# Fitting a minibinder to a DUF465 protein, swap by swap

An arginine stands out from one helix of our target, a DUF465 domain-containing protein. Its charged tip can form salt bridges and hydrogen bonds, while its long stem offers a surface for nonpolar side chains. An 86-residue minibinder meets this arginine and its surroundings mainly through its third and fourth helices.

Target sequence: MATITMENAEEVKRRISELNLEHRDLDRAIEALELNPLHDELQLKRLKKRKLMLKDQIFMLQRQLVPDIPA

Starting binder: SDEVEEFLDEVYPELSEEKRKELKKFRKERRENIGKSPSLIELDKFMQKLAKQYKKMSPDNRVILAIAFMLLHKKVREEDEARKKQ

In silico complex, binder last:
Amino acid sequence: MATITMENAEEVKRRISELNLEHRDLDRAIEALELNPLHDELQLKRLKKRKLMLKDQIFMLQRQLVPDIPA
Amino acid sequence: SDEVEEFLDEVYPELSEEKRKELKKFRKERRENIGKSPSLIELDKFMQKLAKQYKKMSPDNRVILAIAFMLLHKKVREEDEARKKQ
Repeated sequence: MATITMENAEEVKRRISELNLEHRDLDRAIEALELNPLHDELQLKRLKKRKLMLKDQIFMLQRQLVPDIPA
Repeated sequence: SDEVEEFLDEVYPELSEEKRKELKKFRKERRENIGKSPSLIELDKFMQKLAKQYKKMSPDNRVILAIAFMLLHKKVREEDEARKKQ
């Protein structure tokens, strides 16, 4: 992982905000498709996989914002 | 005729300004990439099927469906791009 700088920290925070908004939209879309009698398991699985990926990406970005504290 | 385009025209006035910008980008990207991969062809069939069934639904249901289409298209495009770079 790249070492965080002040300029990079602001970009990381902006990216996290964007990913959180997409994650919320994914929740709404997944819920709606699960209730639809014509839902497609393949497309639904795509959305669920993306939701998991976003959670991982958010976690990794949040780690970049934590100062590296020496032992 | 393109049932997805007709649906997107119907849902557009119901969207927030932010979602309208996202929809415009999605419509352009869909047109530019239609038929370019098996996954995009499969997704387009899915979207056409649902667009036919939701045209008469409430505005809230239409908005949610439009959001689902945009998110699915983004995911398929990312999957296709990842395969090309490997």

The arginine is R46, and the binder's S39, V76 and E79 all touch it. The site also takes in a second target helix, carrying E22 and D25, and a loop containing L38.

Every structure here is a prediction, and every effect on binding is computed from those structures rather than measured. Each candidate makes one swap in the template, meaning the best binder so far.

## F46S

F46, on binder helix 3, rests against the target's D40 and Q43. According to the structural model, serine here decreases binding. The candidate has no reliable placement on the target, but a small polar side chain probably leaves the ring's space unfilled.

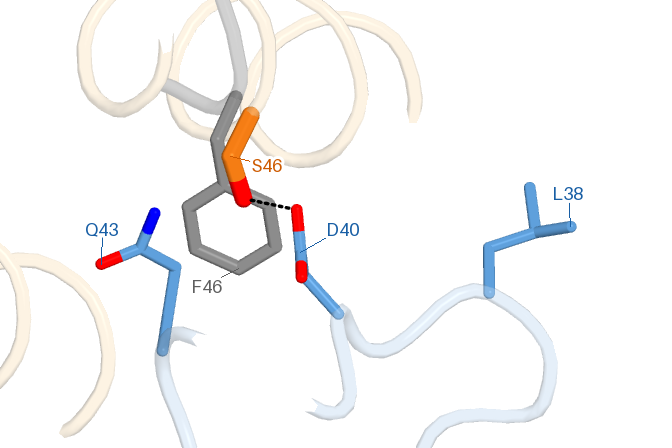
F46S beside target L38, D40 and Q43, with the old side chain in gray, the new one in orange and target residues in blue. In every panel, a dashed line is a polar contact in that particular model; the description keeps to bonds found in a majority of the models.

## F46R

Arginine replaces the same ring next to target D40 and Q43. With F46R in place, the target is predicted to be engaged far worse than by the template. Pairing with D40 looks plausible on paper, yet no trustworthy pose emerges. A flexible, charged chain may be a poor substitute for a flat, nonpolar face.

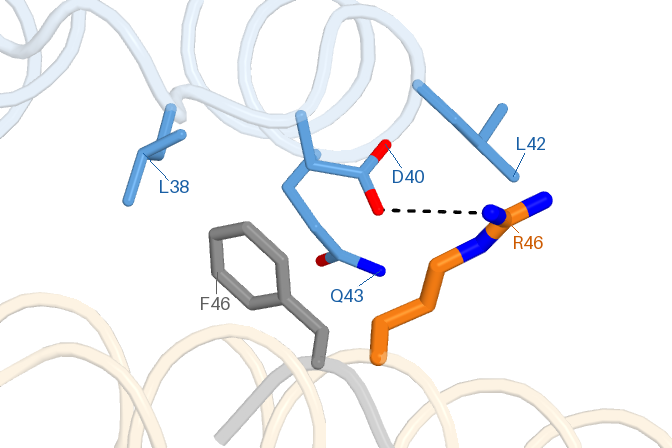
F46R with target L38, D40, L42 and Q43.

## F46L

Leucine keeps the side chain facing target D40 and Q43 hydrophobic. The predicted affinity trails the template's by a wide margin. The binding geometry is uncertain, but the result suggests that size or shape matters here as well as greasiness.

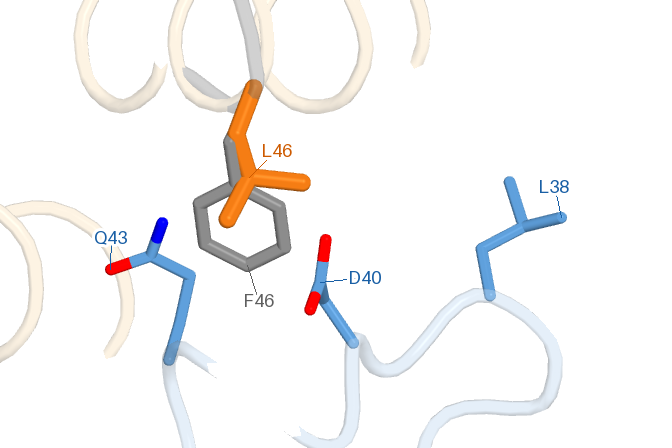
F46L laid onto the template's pose, near target L38, D40 and Q43.

## A68S

A68, on binder helix 4, only grazes the target's A29 and L33. The computed outcome of swapping it for serine is a loss. The model cannot place this candidate confidently. One possibility is that the added hydroxyl gives up water and finds no partner among these nonpolar side chains.

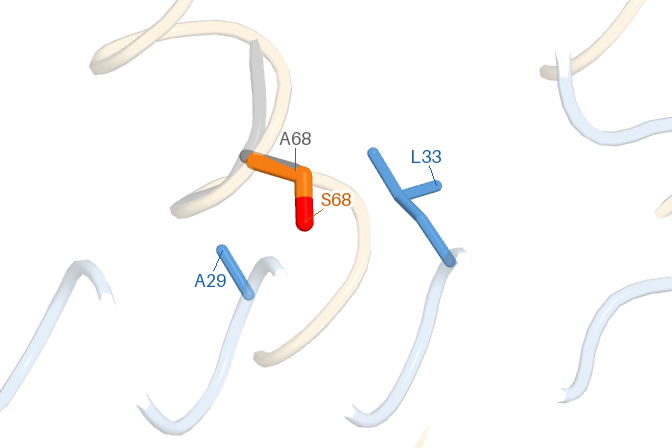
A68S laid onto the template's pose, near target A29 and L33.

## I67Y

Next door on helix 4, I67 leans on the target's D25. In the model, tyrosine weakens binding. There is no dependable pose to inspect, though the longer, rigid ring may fit poorly where compact isoleucine sits.

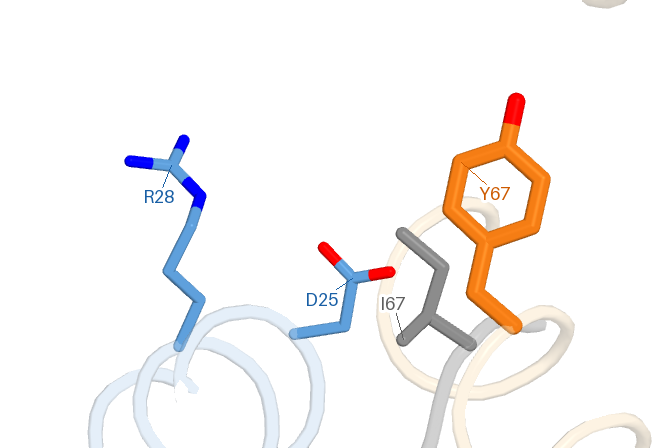
I67Y with target D25 and R28.

## L50A

The binder's L50, on helix 3, joins its neighbors K49 and Q53 in covering target L38. With alanine there, predicted engagement is worse than the template's. The new arrangement is unresolved, but trimming the side chain likely removes useful leucine-to-leucine contact.

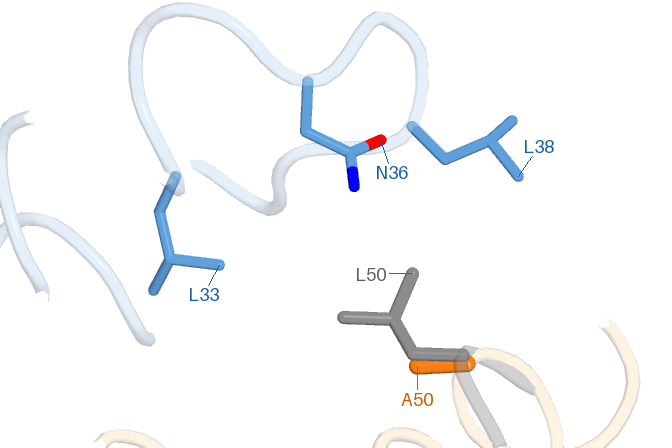
L50A laid onto the template's pose, near target L33, N36 and L38.

## E42M

E42, on binder helix 3, lies against the target's L42, and methionine offers that leucine a nonpolar neighbor. The modelled affinity falls far below the template's. No convincing complex forms, so contacts cannot explain the drop. Glutamate's charge may be useful near target R46.

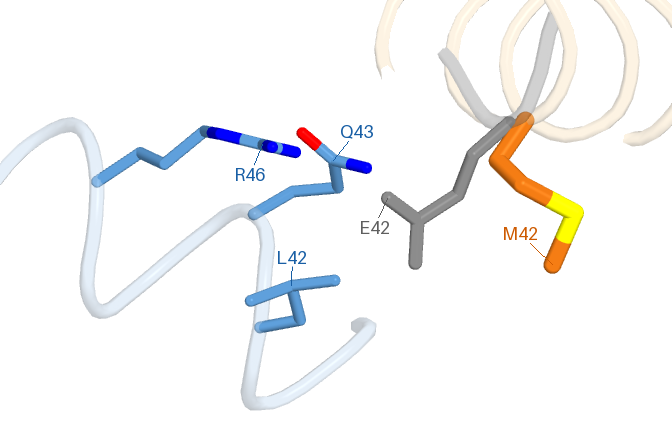
E42M laid onto the template's pose, near target L42, Q43 and R46.

## L71W

L71, on binder helix 4, nestles among the target's E22, D25 and L26. Swapping it for tryptophan brings a predicted loss of engagement. The pose is unreliable, though the double ring may simply be too bulky. The starting design is still the template.

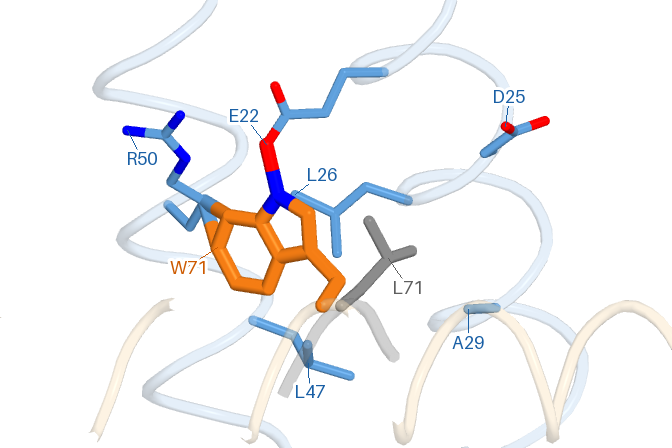
L71W with target E22, D25, L26, A29, L47 and R50.

## N61Q

N61, on binder helix 4, makes no consistent contact with the target, and glutamine lengthens it by one carbon. According to the model, N61Q greatly increases binding, and this candidate becomes the template.

Q61 has no lasting target contact either. Elsewhere, binder K75 now sits near the target's K49, a pairing of like charges that should not help. The contacts do not explain the gain, which might arise within the binder's own fold.

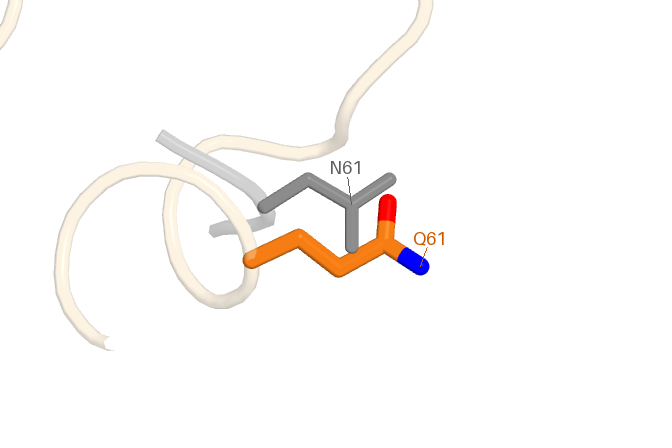
N61Q, with no target residue close enough to be drawn.

## E79Y

E79, on binder helix 4, lies against target R46 and forms a salt bridge with it. With tyrosine in its place, the target is expected to be engaged far less well. The model settles on no clear pose, but losing the negative charge opposite the arginine is a likely cause.

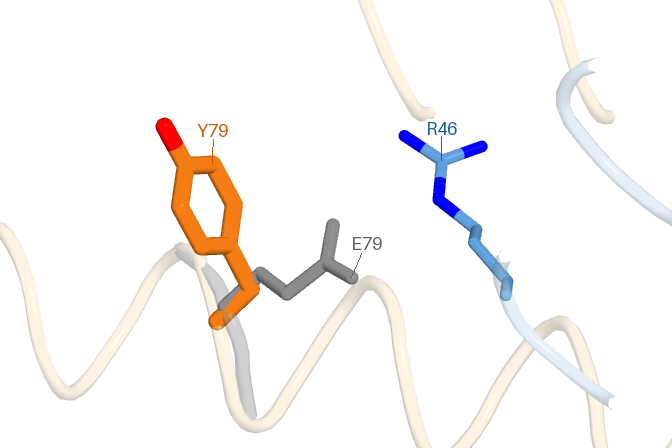
E79Y laid onto the template's pose, near target R46.

## L72V

In this template, L72 on helix 4 tucks against the target's Q43, R46 and L47. The predicted affinity with valine lags far behind the template's.

V72 touches the same residues, while binder L43 gains contact with target Q43 and binder K49 hydrogen-bonds to the backbone of target L38. None of that accounts for the loss. Perhaps the shorter valine fills the space less snugly, or its branching near the backbone suits the helix less well.

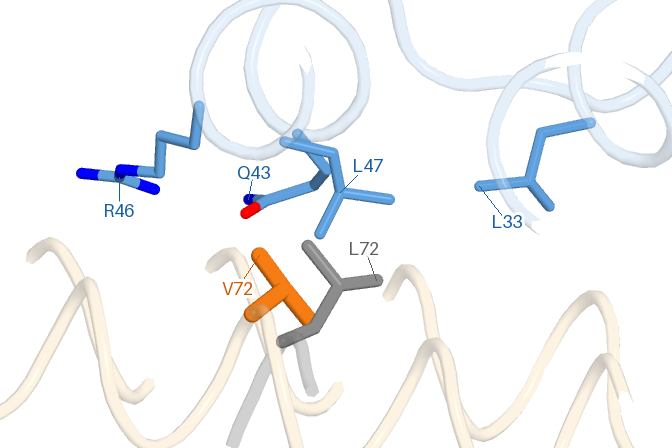
L72V with target L33, Q43, R46 and L47.

## F46L on the N61Q template

With Q61 present, the binder's F46 touches target L33 and H39 as well as D40 and Q43. The computed result of leucine in this setting is a large loss. As before, no reliable pose appears, strengthening the inference that leucine cannot cover what the ring covers.

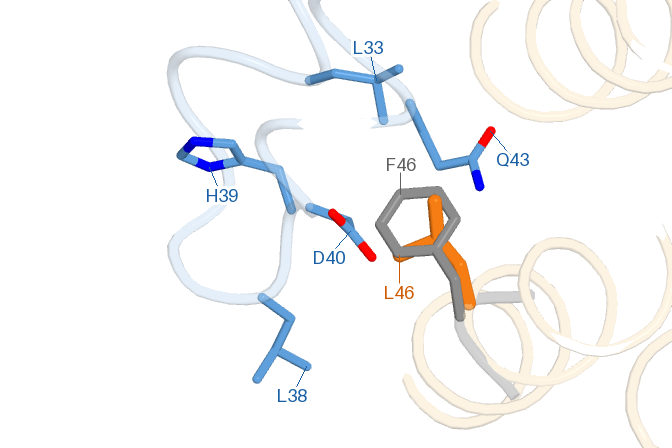
F46L with target L33, L38, H39, D40 and Q43.

## L72M

Methionine puts a flexible, unbranched chain where the binder's L72 meets target Q43, R46 and L47. The model predicts a sharp decrease in binding.

M72 keeps target Q43 and L47 but loses R46. Binder L43 picks up target Q43, and binder K75 no longer sits near target K49. Together with the valine result, this suggests a space suited to leucine's particular shape.

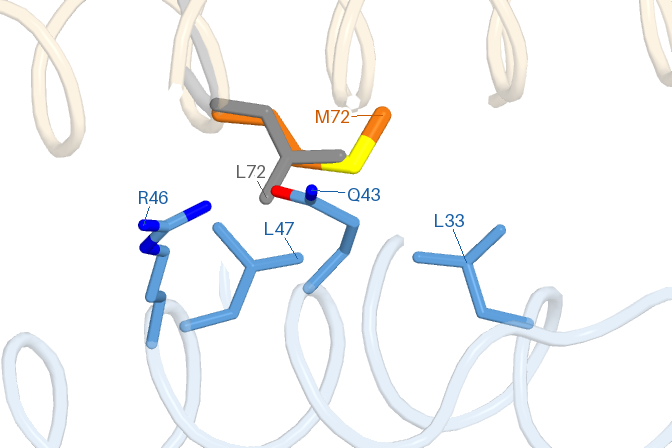
L72M with target L33, Q43, R46 and L47.

## F46W

Tryptophan enlarges the binder ring that lies against target L33, H39, D40 and Q43. With F46W in place, modelled engagement is worse than the template's.

W46 loses H39, keeps the others and adds a hydrogen bond to the backbone of target L38. Binder K75 and target K49 also separate. An aromatic ring seems able to preserve the docking, but the larger one probably fits the loop less closely.

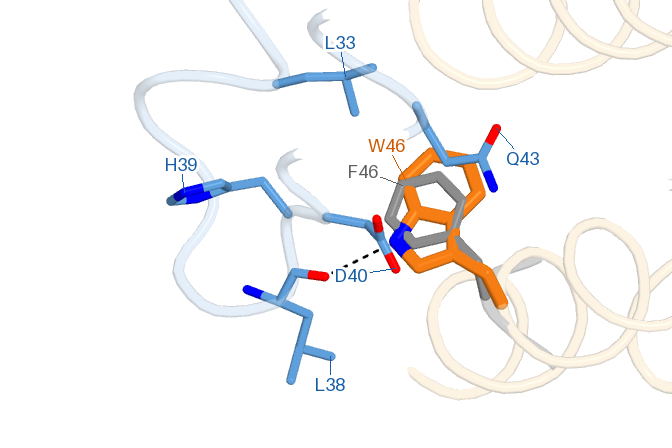
F46W with target L33, L38, H39, D40 and Q43.

## K75I

K75, on binder helix 4, rests on target R46 with its positive charge near target K49. The predicted affinity conferred by isoleucine far exceeds the template's, so K75I is carried forward alongside N61Q.

I75 contacts the target's R46, L47 and R50. The swap probably helps in two ways: it removes a positive charge from a positive patch, and it lays a nonpolar side chain against a leucine and the arginine stems.

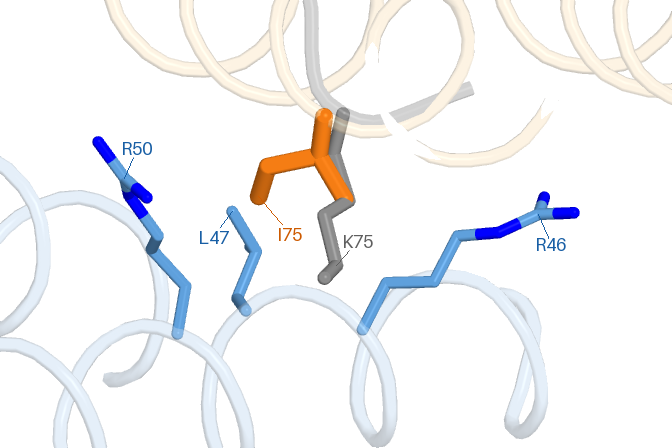
K75I with target R46, L47 and R50.

## L72Y

One helical turn from the new isoleucine, L72 still meets target Q43, R46 and L47. The modelled outcome of tyrosine here is a loss.

Y72 reaches target L33 and keeps Q43 and L47, but gives up R46. On binder helix 3, S39 loses its hydrogen bond to target R46, E42 leaves target L42, and F46 leaves target L33. The ring may be nudging that helix out of position.

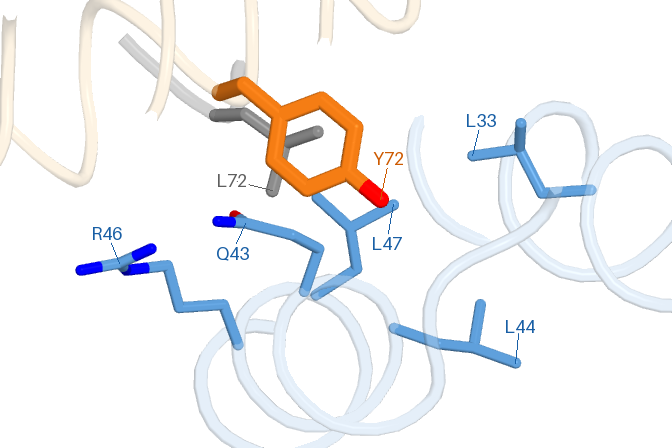
L72Y with target L33, Q43, L44, R46 and L47.

## I75W

Tryptophan adds bulk where the binder's I75 touches target R46, L47 and R50. According to the model, it decreases binding greatly.

W75 keeps both arginines and reaches target M53, but loses L47, and binder E42 parts from target L42. The broad ring seems unable to settle in where isoleucine does.

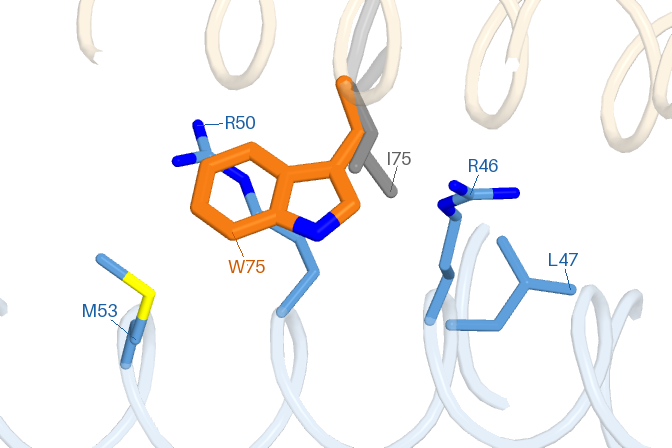
I75W with target R46, L47, R50 and M53.

## S39D

S39, on binder helix 3, hydrogen-bonds to target R46. With aspartate in place, the target is predicted to be engaged about as well as by the template, which keeps its serine.

D39 lies against R46 and forms a salt bridge with it. That arginine already pairs with binder E79, so another acid may add too little to outweigh the cost of shedding water.

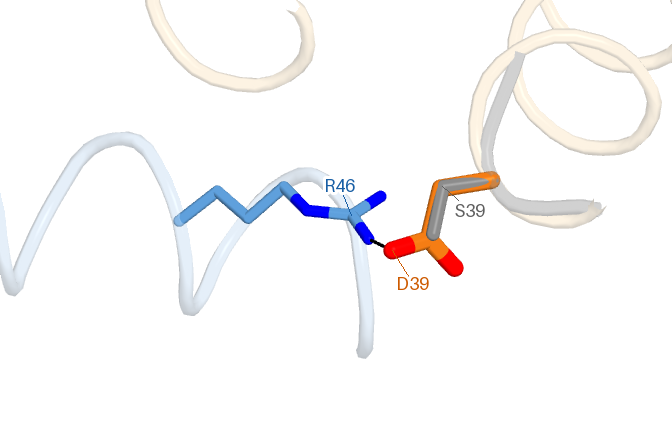
S39D with target R46.

## The resulting design

The best design of the series is N61Q+K75I. Its interface is modelled with confidence, and its predicted binding is far better than that of the start.

Final binder: SDEVEEFLDEVYPELSEEKRKELKKFRKERRENIGKSPSLIELDKFMQKLAKQYKKMSPDQRVILAIAFMLLHKIVREEDEARKKQ

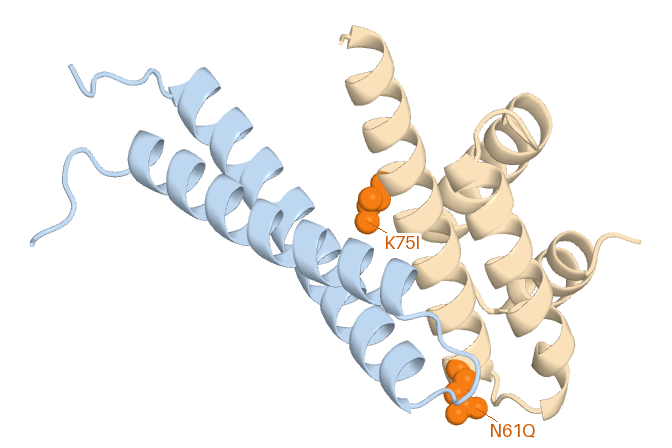
The whole final complex, with the target in pale blue, the binder in pale orange and the side chains changed by N61Q+K75I as orange spheres.

## What this target wants from a binder

The predictions favor a closely fitted nonpolar center. On binder helix 3, that means phenylalanine at 46, against target L33, H39, D40 and Q43, and leucine at 50, against target L38. On helix 4, it means isoleucine at 67, alanine at 68, leucines at 71 and 72, and isoleucine at 75 reaching target L47.

Around that center, the favored design pairs opposite charges: binder E79 and E78 with target R46 and R50, and binder K19 and K74 with target D25 and E22. Of these pairs, only the one made by E79 is probed by a swap. Binder position 39 accepts serine or aspartate, and 42 prefers glutamate to methionine. Glutamine is favored over asparagine at 61, for reasons the contacts do not reveal.

The predictions argue against shrinking binder positions 46, 50 or 72, against large rings at 67, 71, 72 or 75, and against lysine at 75 or tyrosine at 79. Even similar side chains fare worse at 46 and 72, where shape appears to matter as much as hydrophobicity.